Client: The target is the extradiol ring-cleavage dioxygenase LigAB LigA subunit domain-containing protein from Chloroflexota: MSSLQLNAIATRALLDNQFQAAILNGPRRERLNDFDLSEEEIEAVMSIEAPNVDLFIRRLGHLMTTPHLAA

The starting antibody Fv, numbered sequentially along each chain, is: VH: DVQLQESGPSLVKPSQTLSLTCSVTGDSVAKRSWSWIRKFPGNRLEYMGYVRYDGNIYYNPSLKSRISITRDTSKNQYYLDLNSVTTEDTATYYCANVRGLYWGQGTLVTVSA VL: DIVLTQSPATLSVTPGNSVSLSCRASQSVKELVHWYQQKSHESPRLLIKAADERVSGIPSRFSGSGSGTDFTLSINSVETEDFGMYFCQQSLDHTMTFGGGTKLEIK

In silico complex, binder last:
Amino acid sequence: MSSLQLNAIATRALLDNQFQAAILNGPRRERLNDFDLSEEEIEAVMSIEAPNVDLFIRRLGHLMTTPHLAA
Amino acid sequence: DVQLQESGPSLVKPSQTLSLTCSVTGDSVAKRSWSWIRKFPGNRLEYMGYVRYDGNIYYNPSLKSRISITRDTSKNQYYLDLNSVTTEDTATYYCANVRGLYWGQGTLVTVSA
Amino acid sequence: DIVLTQSPATLSVTPGNSVSLSCRASQSVKELVHWYQQKSHESPRLLIKAADERVSGIPSRFSGSGSGTDFTLSINSVETEDFGMYFCQQSLDHTMTFGGGTKLEIK
Repeated sequence: MSSLQLNAIATRALLDNQFQAAILNGPRRERLNDFDLSEEEIEAVMSIEAPNVDLFIRRLGHLMTTPHLAA
Repeated sequence: DVQLQESGPSLVKPSQTLSLTCSVTGDSVAKRSWSWIRKFPGNRLEYMGYVRYDGNIYYNPSLKSRISITRDTSKNQYYLDLNSVTTEDTATYYCANVRGLYWGQGTLVTVSA
Repeated sequence: DIVLTQSPATLSVTPGNSVSLSCRASQSVKELVHWYQQKSHESPRLLIKAADERVSGIPSRFSGSGSGTDFTLSINSVETEDFGMYFCQQSLDHTMTFGGGTKLEIK
């Protein structure tokens, strides 16, 4: 499980405006490649549709508690 | 574009083992989490179990001593074995990814003497 | 096991009208309820994940809400292709469970 990696993405999206813009409206997959994520985890994050960072973080949090992604 | 296809017998006798194959195209069995789900007559769905991308497996406790899920990454397939079947195991069996985005067409398996 | 109770069992509606389908969990599942549609002779189709997140490609007339134990799938202006079965599913723990389903049929 990469809950540490998913939590790191959430933290960076809150603290780094350039990363936030890339995750919301830019090359999300390229930014996710900076993290040690499985292909399953990358596709799960890529499936998130969110108009703002708060909703993105909330939906990312759902992935952290999902059994097939949890350690 | 991911596609899943169930294959196996449509009729199994009581006390025998039901064995099904899910063939996956357009994605790697080794890189995703995959599940077996069945639908009984009367439209009740049961989540039978899944295998994670890292190889860890979870079985529904109601099936625990009878069920086996395995995979063969070289064939890009994963499998269901259900031992000691009864008529109550008659159902349509589906393979799917755990996230629920891709499903096979389903295969009806009838358990009858 | 976490039991999901769907109501009503059958919902009759005239196309163009709006409906709401209920899913109630026997214990809190946080926001980890997902909604599927299954039409006759088809496989289930994921509509909404994690209570309110519409899956890409699903029409905007479908929406979800809820948290904890009470969840709702809403369909605004039902179309003829929407008739069929609807199931909720929880993924709070490894023993994932489905609700009993709601049949949406033409009035």

Consultant: Every structure and binding outcome here is a computed prediction, not a measurement.

Client: The first trial is VL S56K. Is predicted binding stronger or weaker?

Consultant: Stronger. VL S56, in CDR-L2, only grazes target E49. Lysine is longer and positively charged, and it forms a salt bridge with that loop glutamate, which probably explains the gain. The mutation is kept.

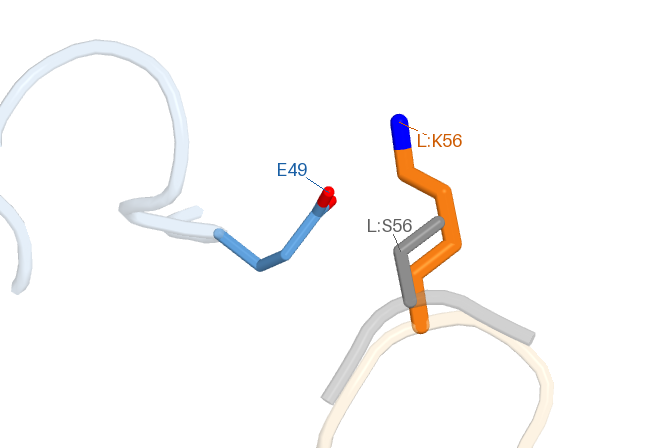
VL S56K beside target E49, with the old side chain in gray, the new one in orange and target residues in blue. The close-ups each come from a single predicted structure, whose polar contacts are dashed; the text goes by what most predictions agree on, which may be fewer bonds.

Client: What's the predicted effect of VH R32N, VH S33P and VL D52E together?

Consultant: Strongly negative, so they are dropped. In the best design so far, VH R32 rests against target E40 and E43, the VH S33 backbone hydrogen-bonds to target E40, and VL D52 forms salt bridges with target R58 and R59. The variant cannot be placed reliably. Proline has no backbone NH to donate, which makes it a suspect, but the three effects cannot be separated.

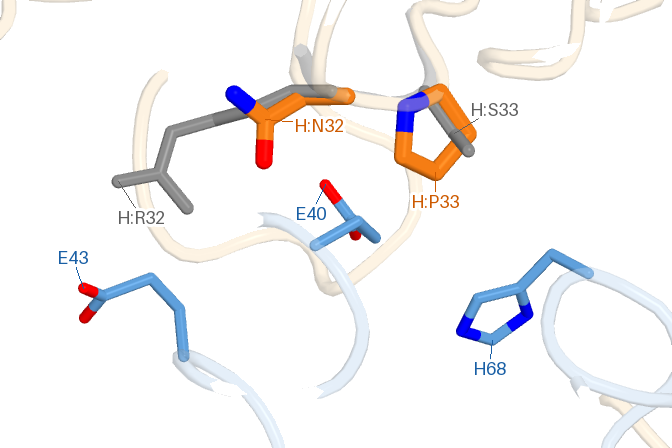
VH R32N and S33P, overlaid on the earlier design's pose, near target E40, E43 and H68.

Client: Would VH K31H be preferred over the best design so far?

Consultant: No, it is predicted to bind worse. Both residues lie against target E39 and make a backbone hydrogen bond with target E40, so the contacts don't explain the loss. Lysine's positive charge may suit this acidic helix better than a mostly neutral histidine.

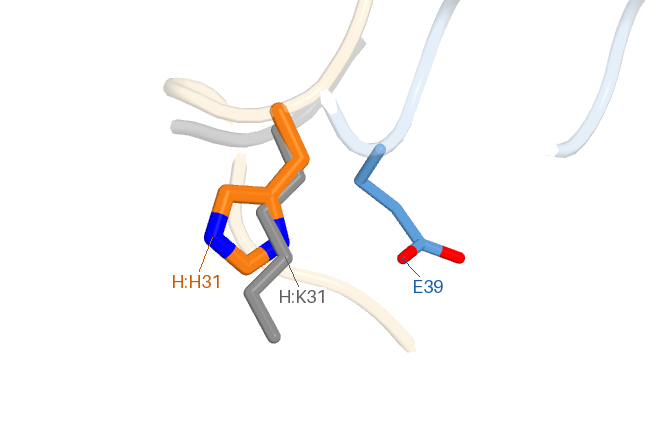
VH K31H beside target E39.

Client: Stronger or weaker with VL E31G, A50P and K56D?

Consultant: Much weaker in the prediction. VL E31 and A50 previously touch target H62, and VL K56 pairs with target E49; the variant has no dependable binding geometry. Aspartate could repel that glutamate, while glycine and proline could reshape the loops, but no single cause is isolated.

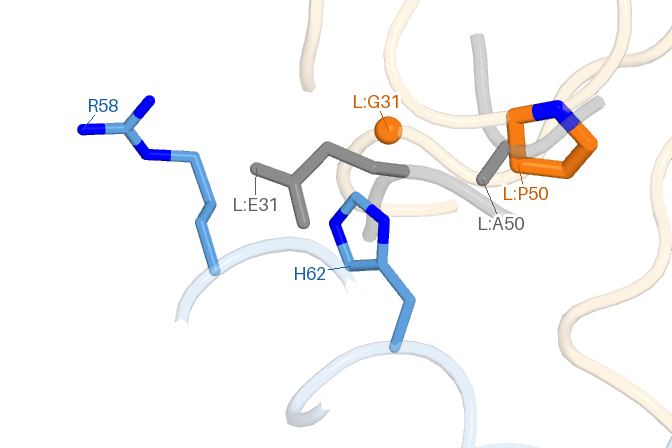
VL E31G and A50P near target R58 and H62.

Client: How does VH S33F with VL K56L affect binding?

Consultant: Very negatively, by the prediction, and the way the variant sits is uncertain. Leucine cannot keep the salt bridge to target E49. Phenylalanine may also be too bulky where the VH S33 backbone bonds to target E40. Either could be responsible.

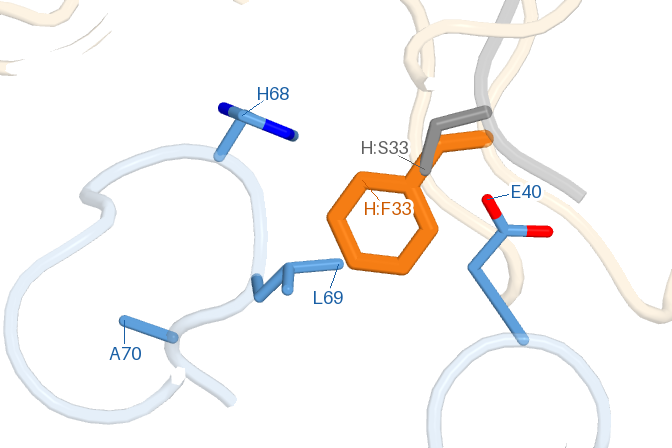
VH S33F near target E40, H68, L69 and A70.

Client: Would VH Y53T with VL E53Y engage the target better?

Consultant: No, the best design so far is expected to bind far better. There, VH Y53 lies against target S38 and E40 and hydrogen-bonds to E41, while VL E53 bonds to the target E49 backbone and forms a salt bridge with R59. No trustworthy arrangement emerges for the variant. Losing the ring on VH or the charge on VL could each hurt.

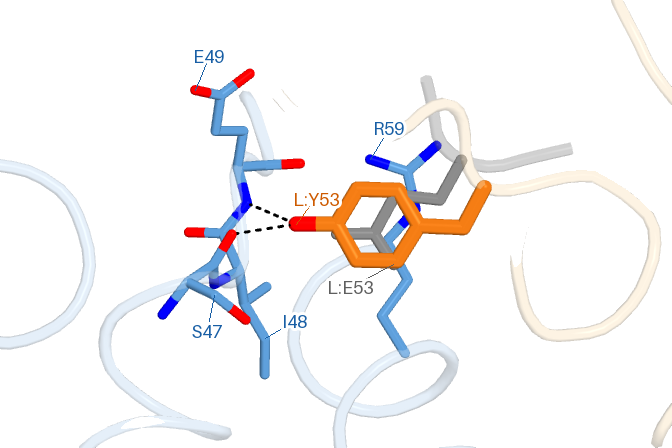
VL E53Y near target S47, I48, E49 and R59.

Client: Pick the word for VH R52N with VL A50Q: stronger or weaker?

Consultant: Neither; predicted binding is about equal, and the pair is not kept. VH N52 trades arginine's hydrogen bonds to the target backbone at P67 and A70 for one at H68. VL Q50 adds a hydrogen bond to target H62, but VH S33 loses its bond to target E40. The gains and losses may cancel.

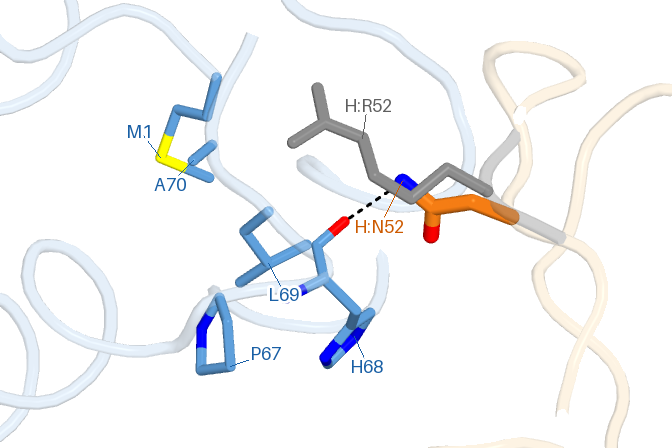
VH R52N near target P67, H68, L69 and A70.

Client: What's the modelled effect of VH V98T?

Consultant: Neutral, so valine stays. Threonine is similar in size, and both touch target H68 from CDR-H3. A salt bridge appears between VH R32 and target E40 without a clear benefit.

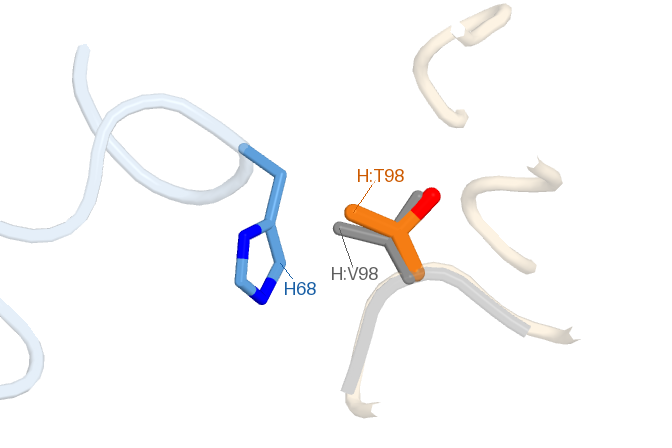
VH V98T beside target H68.

Client: Would VH R32L with VH V98P be preferred?

Consultant: Yes, it is predicted to bind better, and both mutations carry forward. VH L32 rests on target E39 and E40, where arginine lay on E40 and E43, and VH P98 keeps the contact with target H68. VH R99 now reaches target E43.

There are costs: VH D27 sits near the like charges of target E39 and E43, and the hydrogen bonds from VH Y53 to target E41 and VH R99 to target S47 disappear. Better packing or a stiffer CDR-H3 may outweigh these, but neither mutation can take the credit alone.

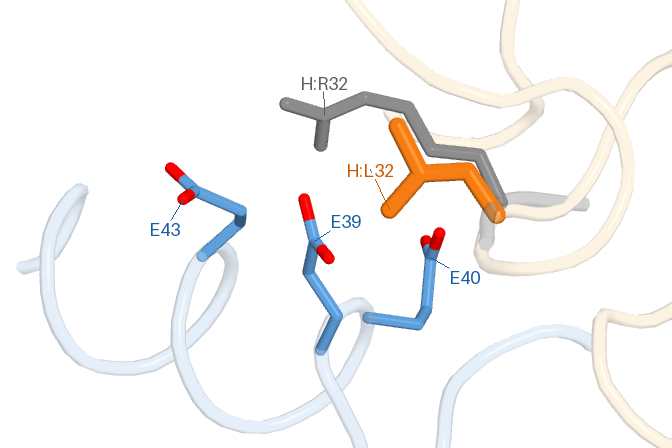
VH R32L near target E39, E40 and E43.

Client: Is binding stronger or weaker with VH S33H, R52M and R99W?

Consultant: Far weaker, as modelled. In the best design so far, VH S33 bonds to target E40, VH R52 bonds to the target P67 backbone, and VH R99 forms a salt bridge with target E40 while touching E43 and A44. The variant's placement is too uncertain to give new contacts. Removing two arginines, one paired with the acidic helix, plausibly contributes.

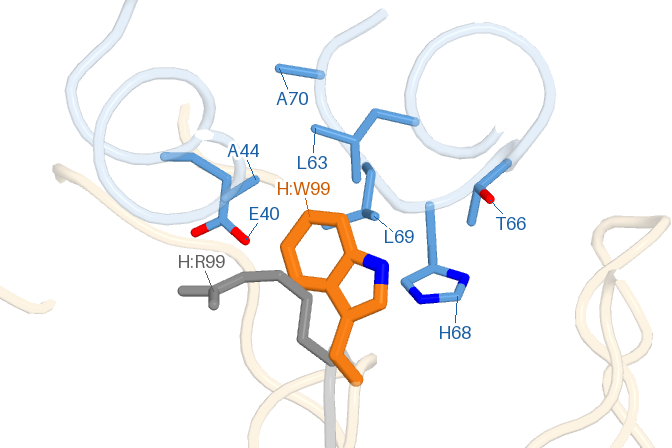
VH R99W, overlaid on the earlier design's pose, near target E40, A44, L63 and H68.

Client: What's the effect of VH Y53K alone?

Consultant: Strongly negative for predicted binding. The tyrosine covers target S38 and E40, whereas lysine yields no convincing complex. A positive charge near glutamates is evidently not enough; this CDR-H2 position seems to need the broad ring.

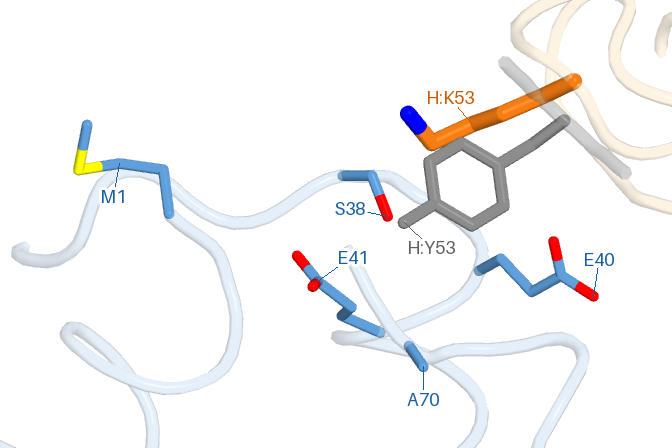
VH Y53K near target S38, E40 and E41.

Client: Would VL E53Y by itself be preferred?

Consultant: No, computed binding is far worse. Tyrosine keeps the bond to the target E49 backbone, adds one to the S47 backbone, and lies against I48, E49 and R59. However, the salt bridge to target R59 is gone. VL K49 also loses its bond to the target S47 backbone, and VH R99 loses its hold on target E40 and E43. Extra packing apparently cannot replace the charge pairing.

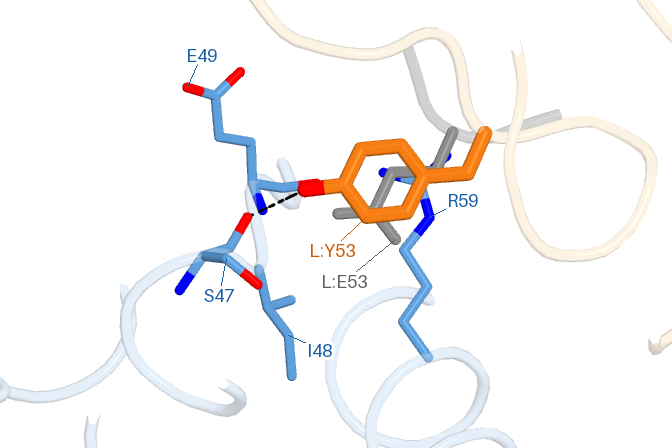
VL E53Y among target S47, I48, E49 and R59.

Client: And VH D27E with VH Y53R: stronger or weaker?

Consultant: Much weaker, the prediction says. VH E27 still faces a like charge at target E39, though no longer at E43. VH R53 touches target S38 but loses E40. Hydrogen bonds form from VH S33 to target E40 and VH R99 to target S47, yet VH R99 gives up target E40 and E43, and VH L32 leaves target E39. This fits a need for the tyrosine, although both mutations may contribute.

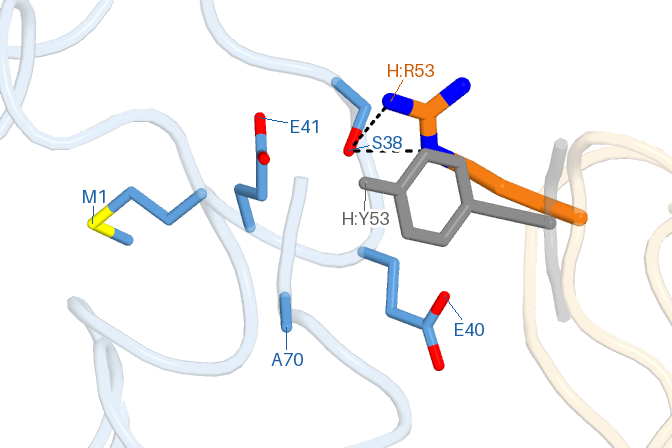
VH Y53R near target S38, E40 and E41.

Client: What effect does VH L32Y with VH Y53I have?

Consultant: A negative one on expected binding. VH Y32 touches target E39 and E40 as leucine does, but VH I53 hardly reaches target S38 and E40. VH R99 again trades target E40 and E43 for S47, VH S33 gains a bond to target E40, and VL K56 loses packing against target E49. The missing ring at VH 53 is a likely factor, though not isolated here.

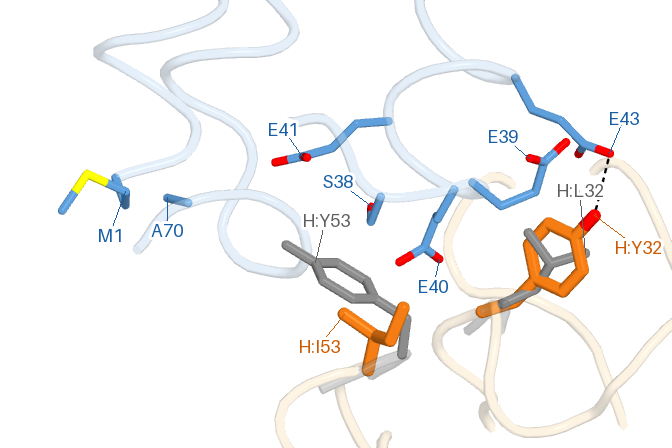
VH L32Y and Y53I near target S38, E39, E40 and E43.

Client: Would VL E31L with VL R54N be preferred?

Consultant: No, the best design so far is predicted to bind better. VL 31 touches target H62 either way, and VL 54 stays at the fringe of target E49. Neighbouring VL E53 loses its hydrogen bond to the target E49 backbone, so a small shift in CDR-L2 may be involved.

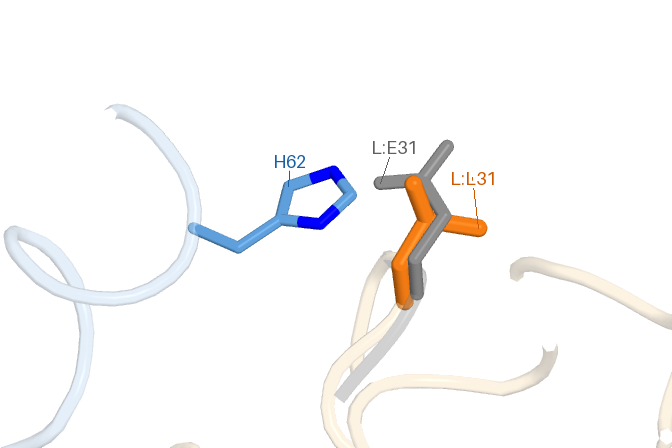
VL E31L beside target H62.

Client: Stronger or weaker for VL L92P with VL D93S?

Consultant: Stronger in the prediction, and both are adopted. These CDR-L3 positions only brush target P67 before and after, with proline also skimming T65. Across the interface, VH Y53 regains its hydrogen bond to target E41. The local contacts don't explain the gain, which may be indirect.

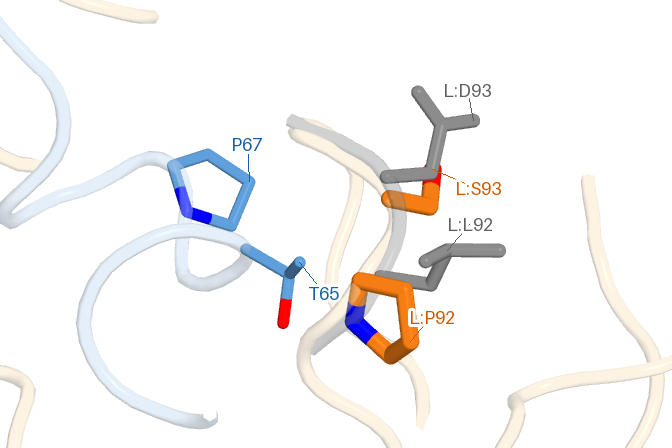
VL L92P and D93S near target T65 and P67.

Client: What's the effect of VH L101S, VL S91D and VL P92L?

Consultant: Positive for predicted binding, so all three are kept, restoring leucine at VL 92. VL S91 scarcely meets target T65, T66 and P67. Aspartate hydrogen-bonds to target T66 through both backbone and side chain, and bonds to and rests against target H68. VH Y53 also gains a bond to the target L69 backbone, and VL L32 reaches target T66.

VH 101 loses its faint contact with target S47, and VL 92 stays peripheral. An acceptor for the threonine hydroxyl and histidine ring is a plausible explanation, but the aspartate is never tested alone.

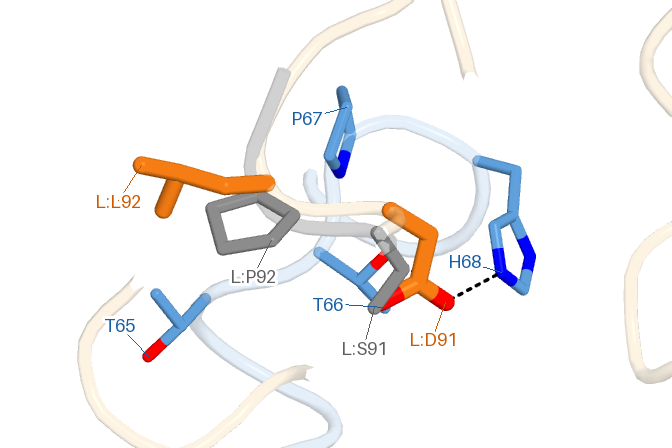
VL S91D and P92L near target T65, T66, P67 and H68.

Client: Which design is best overall?

Consultant: That one, which is predicted to bind far better than the start, with a confidently modelled interface. It carries VH R32L, V98P and L101S, plus VL S56K, S91D and D93S: VH: DVQLQESGPSLVKPSQTLSLTCSVTGDSVAKLSWSWIRKFPGNRLEYMGYVRYDGNIYYNPSLKSRISITRDTSKNQYYLDLNSVTTEDTATYYCANPRGSYWGQGTLVTVSA VL: DIVLTQSPATLSVTPGNSVSLSCRASQSVKELVHWYQQKSHESPRLLIKAADERVKGIPSRFSGSGSGTDFTLSINSVETEDFGMYFCQQDLSHTMTFGGGTKLEIK

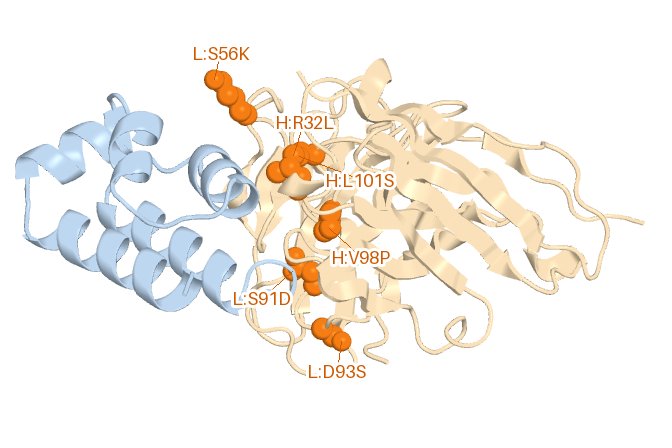
The final complex, with the target in pale blue, the binder in pale orange and side chains that differ from the start as orange spheres.

Client: What does this target want from a binder?

Consultant: The predictions favor matching three patches. Around the target's acidic helix, from S38 to A44, they favor tyrosine at VH 53 and positive residues at VH 31 and probably VH 99. VH L32 and P98 are supported as a pair.

At target E49, R58 and R59, they favor complementary charges: lysine at VL 56 and glutamate at VL 53, with VL E31 and D52 also forming salt bridges in the final model.

Along the target loop from T66 to A70, they favor hydrogen-bonding partners such as VL D91 and VH R52, with VH Y50 and P98 against target H68, though this evidence comes from contacts and combined mutations.

They argue most clearly against replacing the VH Y53 ring or exchanging the VL E53 charge for bulk. Proline or large residues at VH 33 also look risky, although those appear only alongside other mutations.